Mutating an antibody Fv against a tail fiber assembly protein

The target is a tail fiber assembly protein from Enterobacterales, possibly just one domain of it: MELLAPTAEELTASAEANKSRLRLEADSEIDWRQDAVDLGIATEDEKAQLDEWKKYRVLVNRVDTSNPDWPDKPASQ

The starting Fv, with heavy and light chains each numbered sequentially: VH: QVHLQQSGAELLRPGTSVKMSCKASGYTFTSLYMGWTKQRPGHGLEWIGDIYPKRGGTNYNEKFKGKATLTADKSSSTAYMQFSSLTSEDSAIYYCARESEDDDIVGAFDYWGQGTSVTVSS VL: DIILTQDELSNPVTSGESVSISCRSSKSLASSFGIYSINWFLQRPGQSPQLLIYLALFRASGVSDRFSGSGSGTDFTLEISRVKAEDVGVYYCQQHSPSSITFGGGTKLEIK

Modelled complex:
């Protein structure tokens, strides 16, 4: 029995799930760095990475799930 | 409705200090950064610094370190900026502005106060 | 420090025409995604600044689609189509980096 190719609806649903996953990851990376900044104890690297993750989150939010073009994650250390 | 109400005009002598205020309403004061800018005629806008009222974290433009002191009173929803050792170069309009609540609006201040005019007579 | 330079407009603009306002940075602004922390503000006569564009490209809430932003690296542009009387004022670009915030010197828009 051959596996059928995914429908357009299945591909969109998969992209929506991926978008939600990437958004949650971005929120997690932002939250703890934002806490450090708000407390006045963030390192310069933490401030720079916070800026990168916020920009990444904006791009993820704007991905068209019917024709996705996923942004690259910020470089990890 | 978001509103930032700044204190009234000041006329001061050189060598003194001034403390101006920015009272916030219509949003949760402690949850957003409050920034301050200087505008002299013919010199455009200059960022002074900002403060996160909930935790007191501050960032200053290096030019204004030791000159400006930013504080916030959470109970009155009021941000303050104090300038020391005033000179004629400090004569300007000073604005407070709050950070946007929108997660997608990164690094931008969307609501501004009406400005406080400071004149230092020499 | 990062210095932002804005040119003067040569002439007052005719109502209904388009205008481009430039902002040049003294250093290439950092970006790992092709988006930049450049904001654009309009200060109308006697008023406080109003945010128009953030991250070089995106309109703030309630801002007319006649305004658009573009640019990268050191060169950024604000485009205003079908200029109206309400667009008169001074336009400032602002960079927001982890280390500093600076404003351009402003570009005055006048309508003849």
């Amino acid at each position: 029995m051959e596996l059928l190719a995914p429908t357009a609806e299945e591909l969109t649903a998969s992209a929506e799930a991926n978008k939600s996953r990437l958004r949650l990851e971005a929120d997690s990376e932002i939250d703890w760095r934002q806490d450090a900044v708000d407390l006045g104890i963030a390192t310069e690297d933490e401030k720079a990475q916070l800026d990168e993750w916020k920009k990444y989150r904006v791009l993820v939010n704007r991905v068209d799930t019917s024709n996705p073009d996923w942004p690259d994650k910020p470089a990890s250390q | 409705q978001v509103h930032l109400q700044q204190s009234g005009a000041e006329l001061l002598r050189p060598g003194t200090s001034v403390k101006m205020s920015c009272k916030a309403s219509g949003y949760t004061f402690t949850s957003l950064y409050m920034g301050w800018t200087k505008q002299r005629p013919g010199h455009g806008l200059e960022w002074i610094g900002d403060i996160y009222p909930k935790r007191g974290g501050t960032n200053y433009n290096e030019k204004f370190k030791g000159k400006a002191t930013l504080t916030a009173d959470k109970s009155s929803s009021t941000a303050y900026m104090q300038f020391s050792s005033l000179t004629s170069e400090d004569s300007a309009i000073y604005y407070c502005a709050r950070e946007s609540e929108d997660d997608d609006i990164v690094g931008a201040f969307d609501y501004w106060g009406q400005g406080t005019s400071v004149t230092v007579s020499s | 420090d990062i210095i932002l330079t804005q040119d003067e407009l040569s002439n007052p603009v005719t109502s209904g025409e388009s205008v481009s306002i430039s902002c040049r940075s003294s250093k290439s602004l950092a970006s790992s995604f092709g988006i930049y922390s450049i904001n654009w503000f309009l200060q109308r006569p006697g008023q406080s600044p109003q945010l128009l564009i953030y991250l070089a490209l995106f309109r703030a809430s309630g801002v007319s689609d006649r305004f658009s932003g573009s640019g990268s690296g050191t060169d950024f542009t604000l485009e205003i189509s079908r200029v109206k009387a309400e667009d008169v004022g001074v336009y400032y670009c602002q960079q927001h980096s982890p280390s500093s915030i600076t404003f351009g010197g402003g570009t005055k828009l006048e309508i003849k």

All structures and binding effects here are model predictions, so experiments could tell a different story.

1. Given light A30P, the model expects essentially unaltered binding. Light Ala30 sits in CDR-L1 and only grazes the target's Lys55, and proline does the same. Nearby, light Phe33 loses its contact with target Lys73, at no evident cost. Proline restricts the backbone, but the loop appears to accept it at this peripheral spot. The starting sequence remains the working design.

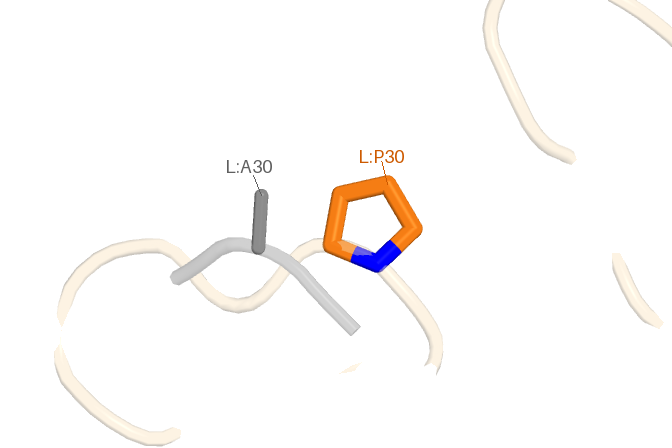
Light A30P, with no target residue near enough to draw; close-ups show the old side chain in gray, the new one in orange and target residues in blue. Throughout, dashed lines are the polar contacts of just the one model drawn; the text counts only contacts that most of the models share.

2. The heavy R55L + light L55Q change seems to hurt predicted binding. In the working design, heavy Arg55 in CDR-H2 lies against target Asp38 and Leu39, while light Leu55 in CDR-L2 rests on target Lys55 and Val58. The variant cannot be placed reliably, so there are no new contacts to read. One mutation removes a positive charge beside an acidic residue, and the other puts a polar amide on a greasy patch. Either could be responsible, and both are dropped.

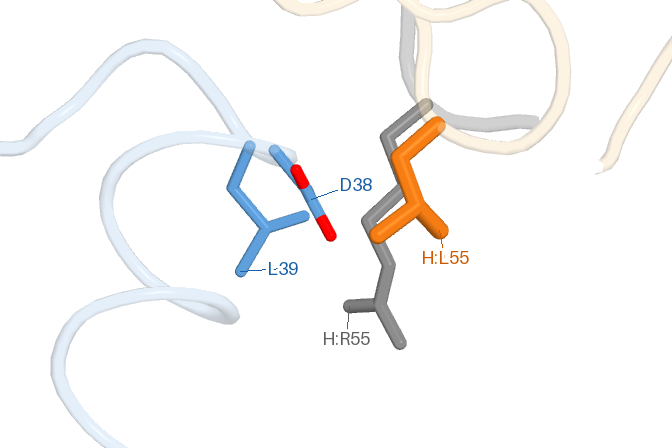
Heavy R55L, shown with target Asp38 and Leu39.

3. For heavy D103S, the computed call is no real difference. Heavy Asp103 in CDR-H3 forms a salt bridge with target Arg23 and leans on Arg57, whereas serine just brushes Arg57 and Val58. You might expect a lost salt bridge to cost something, but an exposed ion pair often gains little once both partners have paid for shedding water. That may be the case for this aspartate, which stays in the working design.

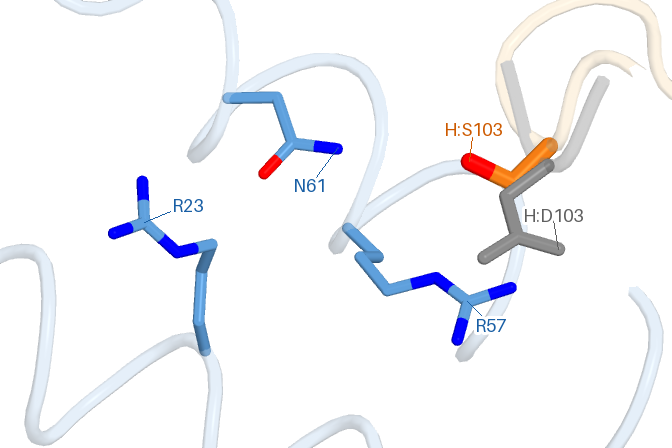
Heavy D103S, shown with target Arg23, Arg57 and Asn61.

4. For the heavy V106Q variant, predicted binding strength holds about steady. Heavy Val106, also in CDR-H3, packs against target Lys54, and the longer glutamine keeps that contact while reaching Asp51. The loop's other contacts shift: heavy Asp104 gains a salt bridge to target Arg57 and packing on Val58, while heavy Asp103 lets go of Arg23 and Arg57. It looks like an even trade, and valine stays.

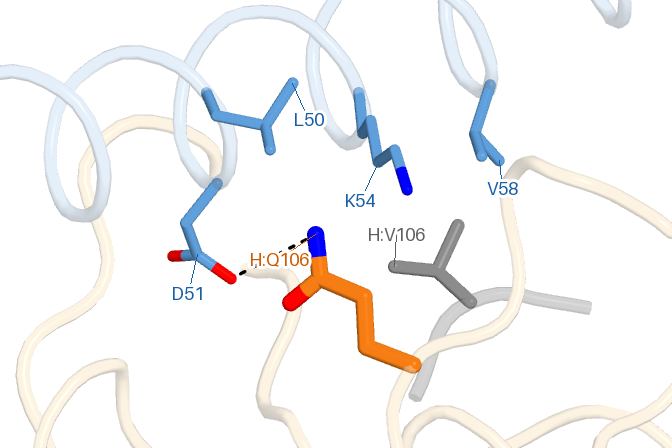
Heavy V106Q, shown with target Leu50, Asp51, Lys54 and Val58.

5. The binder with light L55P is a weaker predicted hit than the working design. Light Leu55 normally covers target Val58 and part of Lys55, whose long hydrocarbon stem makes a good partner for a nonpolar side chain. With proline, the model finds no trustworthy pose. Proline has less reach and also constrains the CDR-L2 backbone, so lost packing and a distorted loop are both plausible explanations. Leucine is kept.

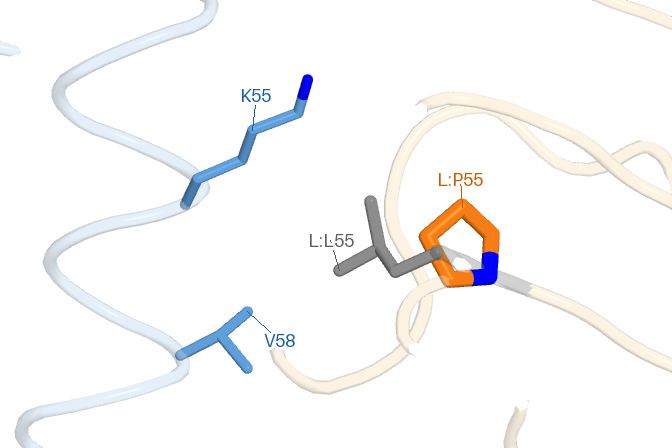
Light L55P, shown with target Lys55 and Val58.

6. Given heavy D103E + light F33S, the model expects improved binding. Heavy Asp103 bridged only to target Arg23. Glutamate, one methylene longer, bridges to both Arg23 and Arg57, still packs on Arg57, and adds a hydrogen bond to Asn61. In CDR-L1, light Phe33 lay across target Glu52, Tyr56, Leu59, Lys73 and Pro74, while serine makes only glancing contact with Glu52, Lys55 and Leu59. The richer polar network is a tempting explanation, but neither mutation is tested alone, so the credit belongs to the pair. Both enter the working design.

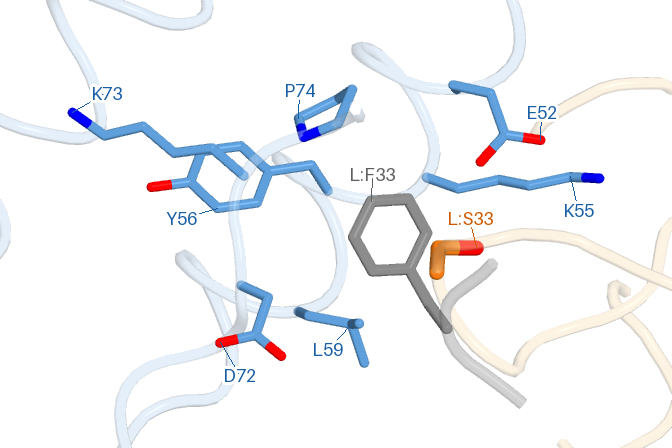
Light F33S, shown with nearby target residues including Glu52, Tyr56, Leu59, Lys73 and Pro74.

7. The light I35L change seems to help predicted binding. Light Ile35 in CDR-L1 packs against target Lys55 and Leu59, and leucine holds on to both while adding Val58. Light Leu55 also regains the packing on target Lys55 that it had at the start. The two isomers are similarly hydrophobic, so this is probably about shape: leucine branches one carbon farther from the backbone, which may fit this face of the target helix more snugly. The mutation is carried forward.

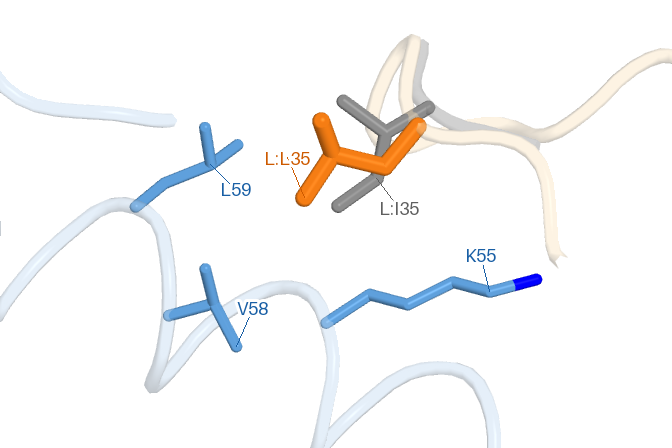
Light I35L, shown with target Lys55, Val58 and Leu59.

8. For light S33P + light L55M, the computed call is much worse. Proline at light 33 packs against target Lys55 and Leu59, which serine only skimmed, and light Pro98 in CDR-L3 picks up target Ala48. Against that, light Ser32 loses its hydrogen bond to target Glu52, and methionine at light 55 keeps Lys55 but misses the Val58 that leucine covered. Proline may be reshaping CDR-L1, or methionine may fit the patch poorly, and this round cannot separate the two. Neither is kept.

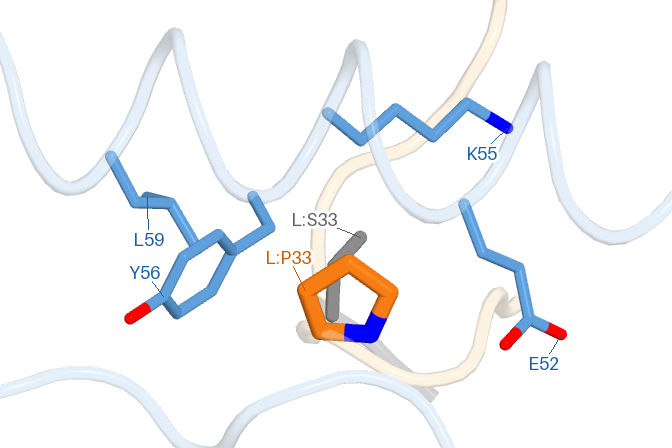
Light S33P, shown with target Glu52, Lys55, Tyr56 and Leu59.

9. For the light L55W variant, predicted binding strength shrinks sharply. Tryptophan packs on the same target residues as leucine, Lys55 and Val58, and light Leu35 even gains a backbone hydrogen bond to Lys55. Over in CDR-H3, however, heavy Glu103 loses both its salt bridge and its packing with target Arg57, although it also escapes an unfavorable approach to Asp27. My reading is that the bulky ring shifts how the Fv sits on the helix. Together with the proline result, this suggests that light 55 needs a particular size and shape as well as hydrophobicity. Leucine stays.

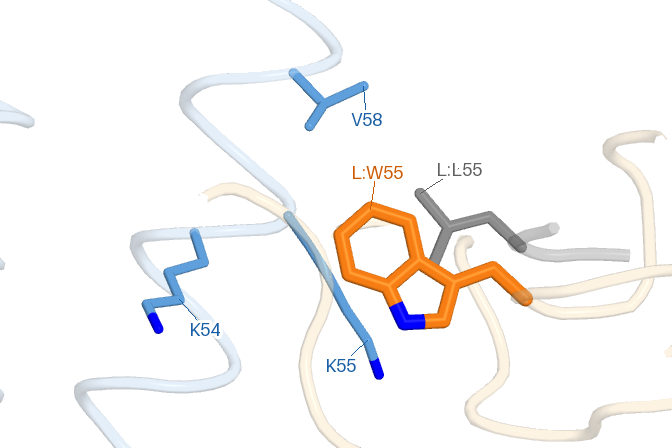
Light L55W, shown with target Lys54, Lys55 and Val58.

10. The binder with heavy I105M is a stronger predicted hit than the working design. Heavy 105 lies in CDR-H3, and neither isoleucine nor methionine makes lasting contact with the target, so the contacts do not explain the gain. An unbranched, flexible side chain might let the loop present heavy Glu103, Asp104 and Val106 more comfortably, but that is only a guess. Methionine joins the working design.

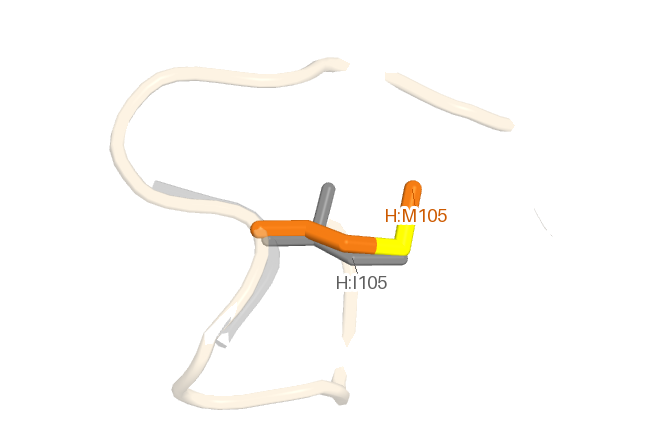
Heavy I105M, with no target residue near enough to draw.

11. Given heavy G57M, the model expects greatly diminished binding. Heavy Gly57 in CDR-H2 has no consistent target contact, and the methionine variant yields no dependable pose. This is the loop that meets target Asp38 and Leu39, so a long side chain may crowd that part of the interface. Glycine also allows backbone angles that other residues find costly, and the loop may rely on that. The glycine is retained.

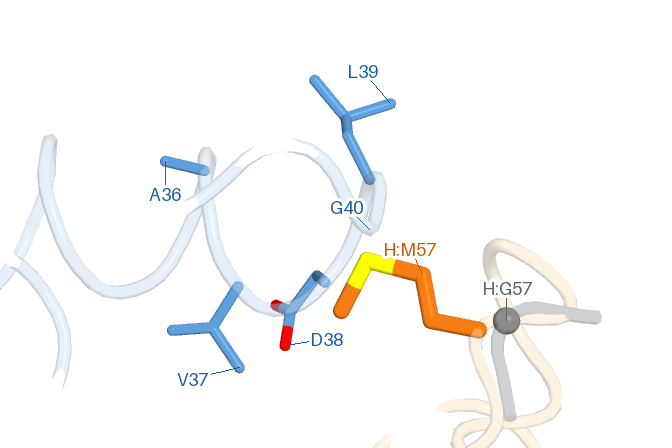
Heavy G57M laid onto the earlier design's pose, shown with the target stretch from Ala36 to Gly40.

12. The light L35F + light F58D change seems to hurt predicted binding. Phenylalanine at light 35 keeps leucine's contacts with target Lys55, Val58 and Leu59 and extends to Arg62. At light 58 in CDR-L2, aspartate replaces a ring packed against Arg62 with a salt bridge to it. Heavy Asp104 also bridges to Arg62, but gives up its packing on Val58 and its hydrogen bond to Asn61, and the framework residue light Tyr54 loses its hydrogen bond to Arg62. The new ion pairs apparently fail to pay for the arrangement they displace, though the blame cannot be assigned to either mutation alone. Both are dropped.

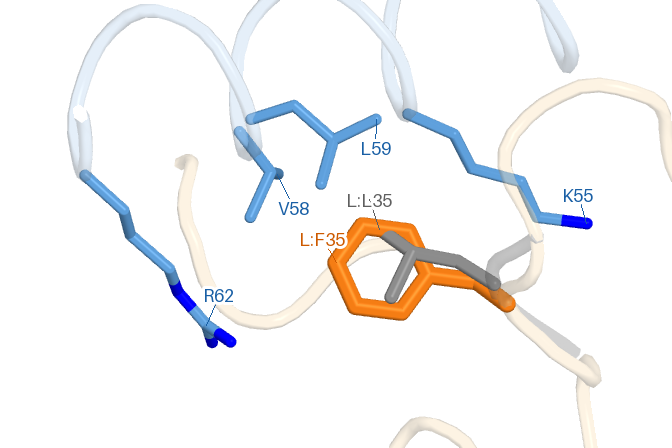
Light L35F, shown with target Lys55, Val58, Leu59 and Arg62.

13. For light L35G + light F58Q, the computed call is much worse. Glycine removes the side chain that covered target Lys55, Val58 and Leu59, and glutamine replaces the aromatic ring that lay against Arg62. The model cannot settle on a pose for this variant. Stripping nonpolar surface from two neighboring parts of the interface is a likely cause, with a floppier CDR-L1 perhaps adding to it, but the separate costs are unknown. The working design keeps light Leu35 and Phe58.

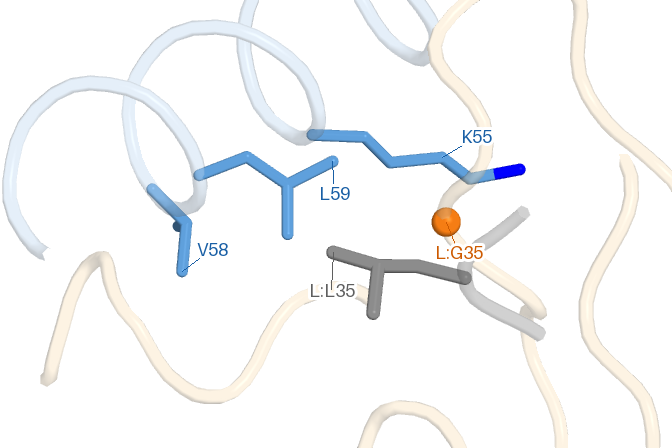
Light L35G, shown with target Lys55, Val58 and Leu59.

14. For the light S31R variant, predicted binding strength falls steeply. Light Ser31 in CDR-L1 sits at the edge of contact with target Glu52 and Lys55. On paper an arginine could pair with Glu52, but no credible pose emerges. It may be too large for the space, or it may bring its positive charge too near Lys55. A faint contact does not guarantee room for a bigger residue, and serine stays.

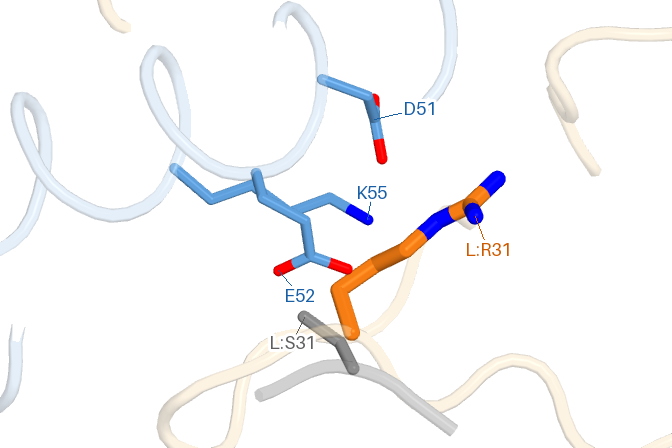
Light S31R laid onto the earlier design's pose, shown with target Asp51, Glu52 and Lys55.

15. The binder with heavy E103N + light L55D is a far weaker predicted hit than the working design, and its placement is too uncertain to show contacts. Asparagine is shorter than heavy Glu103 and neutral, so it cannot reproduce the salt bridges to target Arg23 and Arg57. Aspartate puts a charge where light Leu55 packed on target Val58 and Lys55. Serine was tolerated at heavy 103 in round 3, whereas every variant replacing light Leu55 has fared worse, so I suspect the aspartate. Round 3 started from a different sequence, though, and does not settle it. Neither mutation is kept.

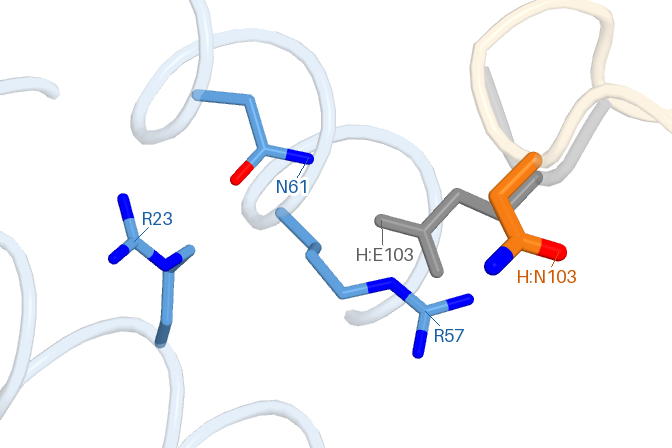
Heavy E103N, shown with target Arg23, Arg57 and Asn61.

16. Given light S33I, the model expects roughly unaltered binding. Where light Ser33 barely reaches the target, isoleucine packs against Glu52, Lys55, Tyr56, Leu59 and Pro74, much of the surface the original phenylalanine covered. All that extra contact brings no clear benefit. This fits round 6, where the design improved despite losing the ring, and suggests that packing on this part of the target is worth little. Serine remains in the working design.

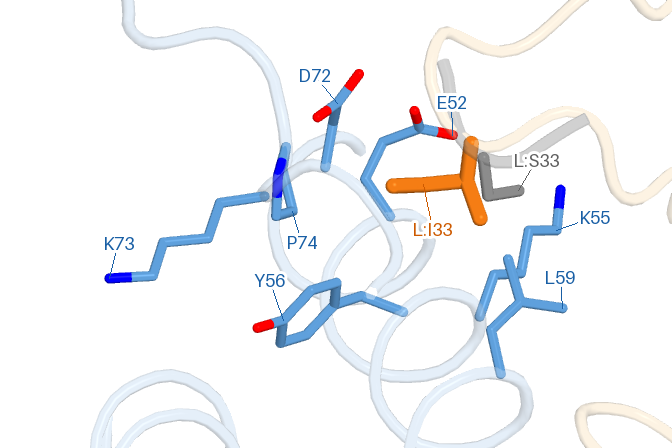
Light S33I, shown with nearby target residues including Glu52, Lys55, Tyr56, Leu59 and Pro74.

17. The light S32P change seems to do next to nothing to predicted binding. Light Ser32 in CDR-L1 hydrogen-bonds to target Glu52, and proline, which has no hydroxyl, simply packs against it. Either the hydrogen bond contributes little or the packing makes up for it. That also makes the loss of this bond an unlikely sole explanation for round 8. The working design is unchanged.

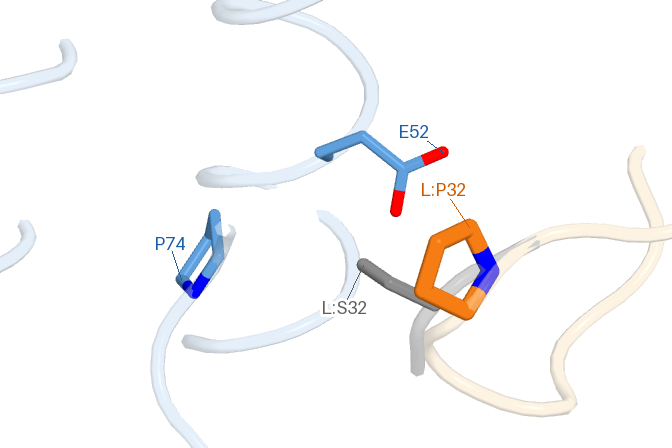
Light S32P, shown with target Glu52 and Pro74.

The best design overall is the one from round 10, carrying heavy D103E + heavy I105M + light F33S + light I35L. It is predicted to bind far better than the starting Fv, and its interface is modelled with confidence.

Its sequence is: VH: QVHLQQSGAELLRPGTSVKMSCKASGYTFTSLYMGWTKQRPGHGLEWIGDIYPKRGGTNYNEKFKGKATLTADKSSSTAYMQFSSLTSEDSAIYYCARESEDEDMVGAFDYWGQGTSVTVSS VL: DIILTQDELSNPVTSGESVSISCRSSKSLASSSGLYSINWFLQRPGQSPQLLIYLALFRASGVSDRFSGSGSGTDFTLEISRVKAEDVGVYYCQQHSPSSITFGGGTKLEIK

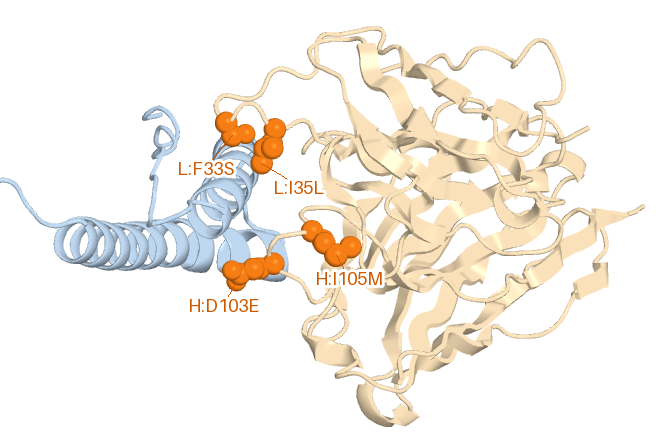
The whole final complex, with the target in pale blue, the binder in pale orange and the side chains that differ from the start as orange spheres.

So what does this target want? The predictions favor well-fitted, medium-sized hydrophobic side chains on the helical patch formed by its Lys55, Val58 and Leu59, with leucine the best residue tried at both light 35 and light 55. Next door, they favor keeping light Phe58 against target Arg62 and light Tyr54 hydrogen-bonded to it, although Phe58 is only ever changed alongside light 35. The target's Arg23, Arg57 and Asn61 are well served by an acidic CDR-H3, with heavy Glu103 long enough to reach all three and heavy Asp104 bonding to Asn61. Methionine is preferred over isoleucine at heavy 105, for reasons the contacts do not reveal.

The rest of the modelled interface is less thoroughly tested. Heavy Tyr33 hydrogen-bonds to target Asp38, heavy Tyr52 and Arg55 pack on Asp38 and Leu39 respectively, and heavy Val106 rests on Lys54. Light Ser37 hydrogen-bonds to target Lys55, and light Pro98 packs on Lys47 and Asp51.

There is some latitude at light 30, 32 and 33 and at heavy 106, where single mutations make little predicted difference. The predictions argue against proline or a bulky ring at light 55, and against long side chains in place of heavy Gly57 or light Ser31. With less certainty, since the evidence comes from paired mutations, they also disfavor polar residues at light 55 and 58, and either glycine or phenylalanine at light 35.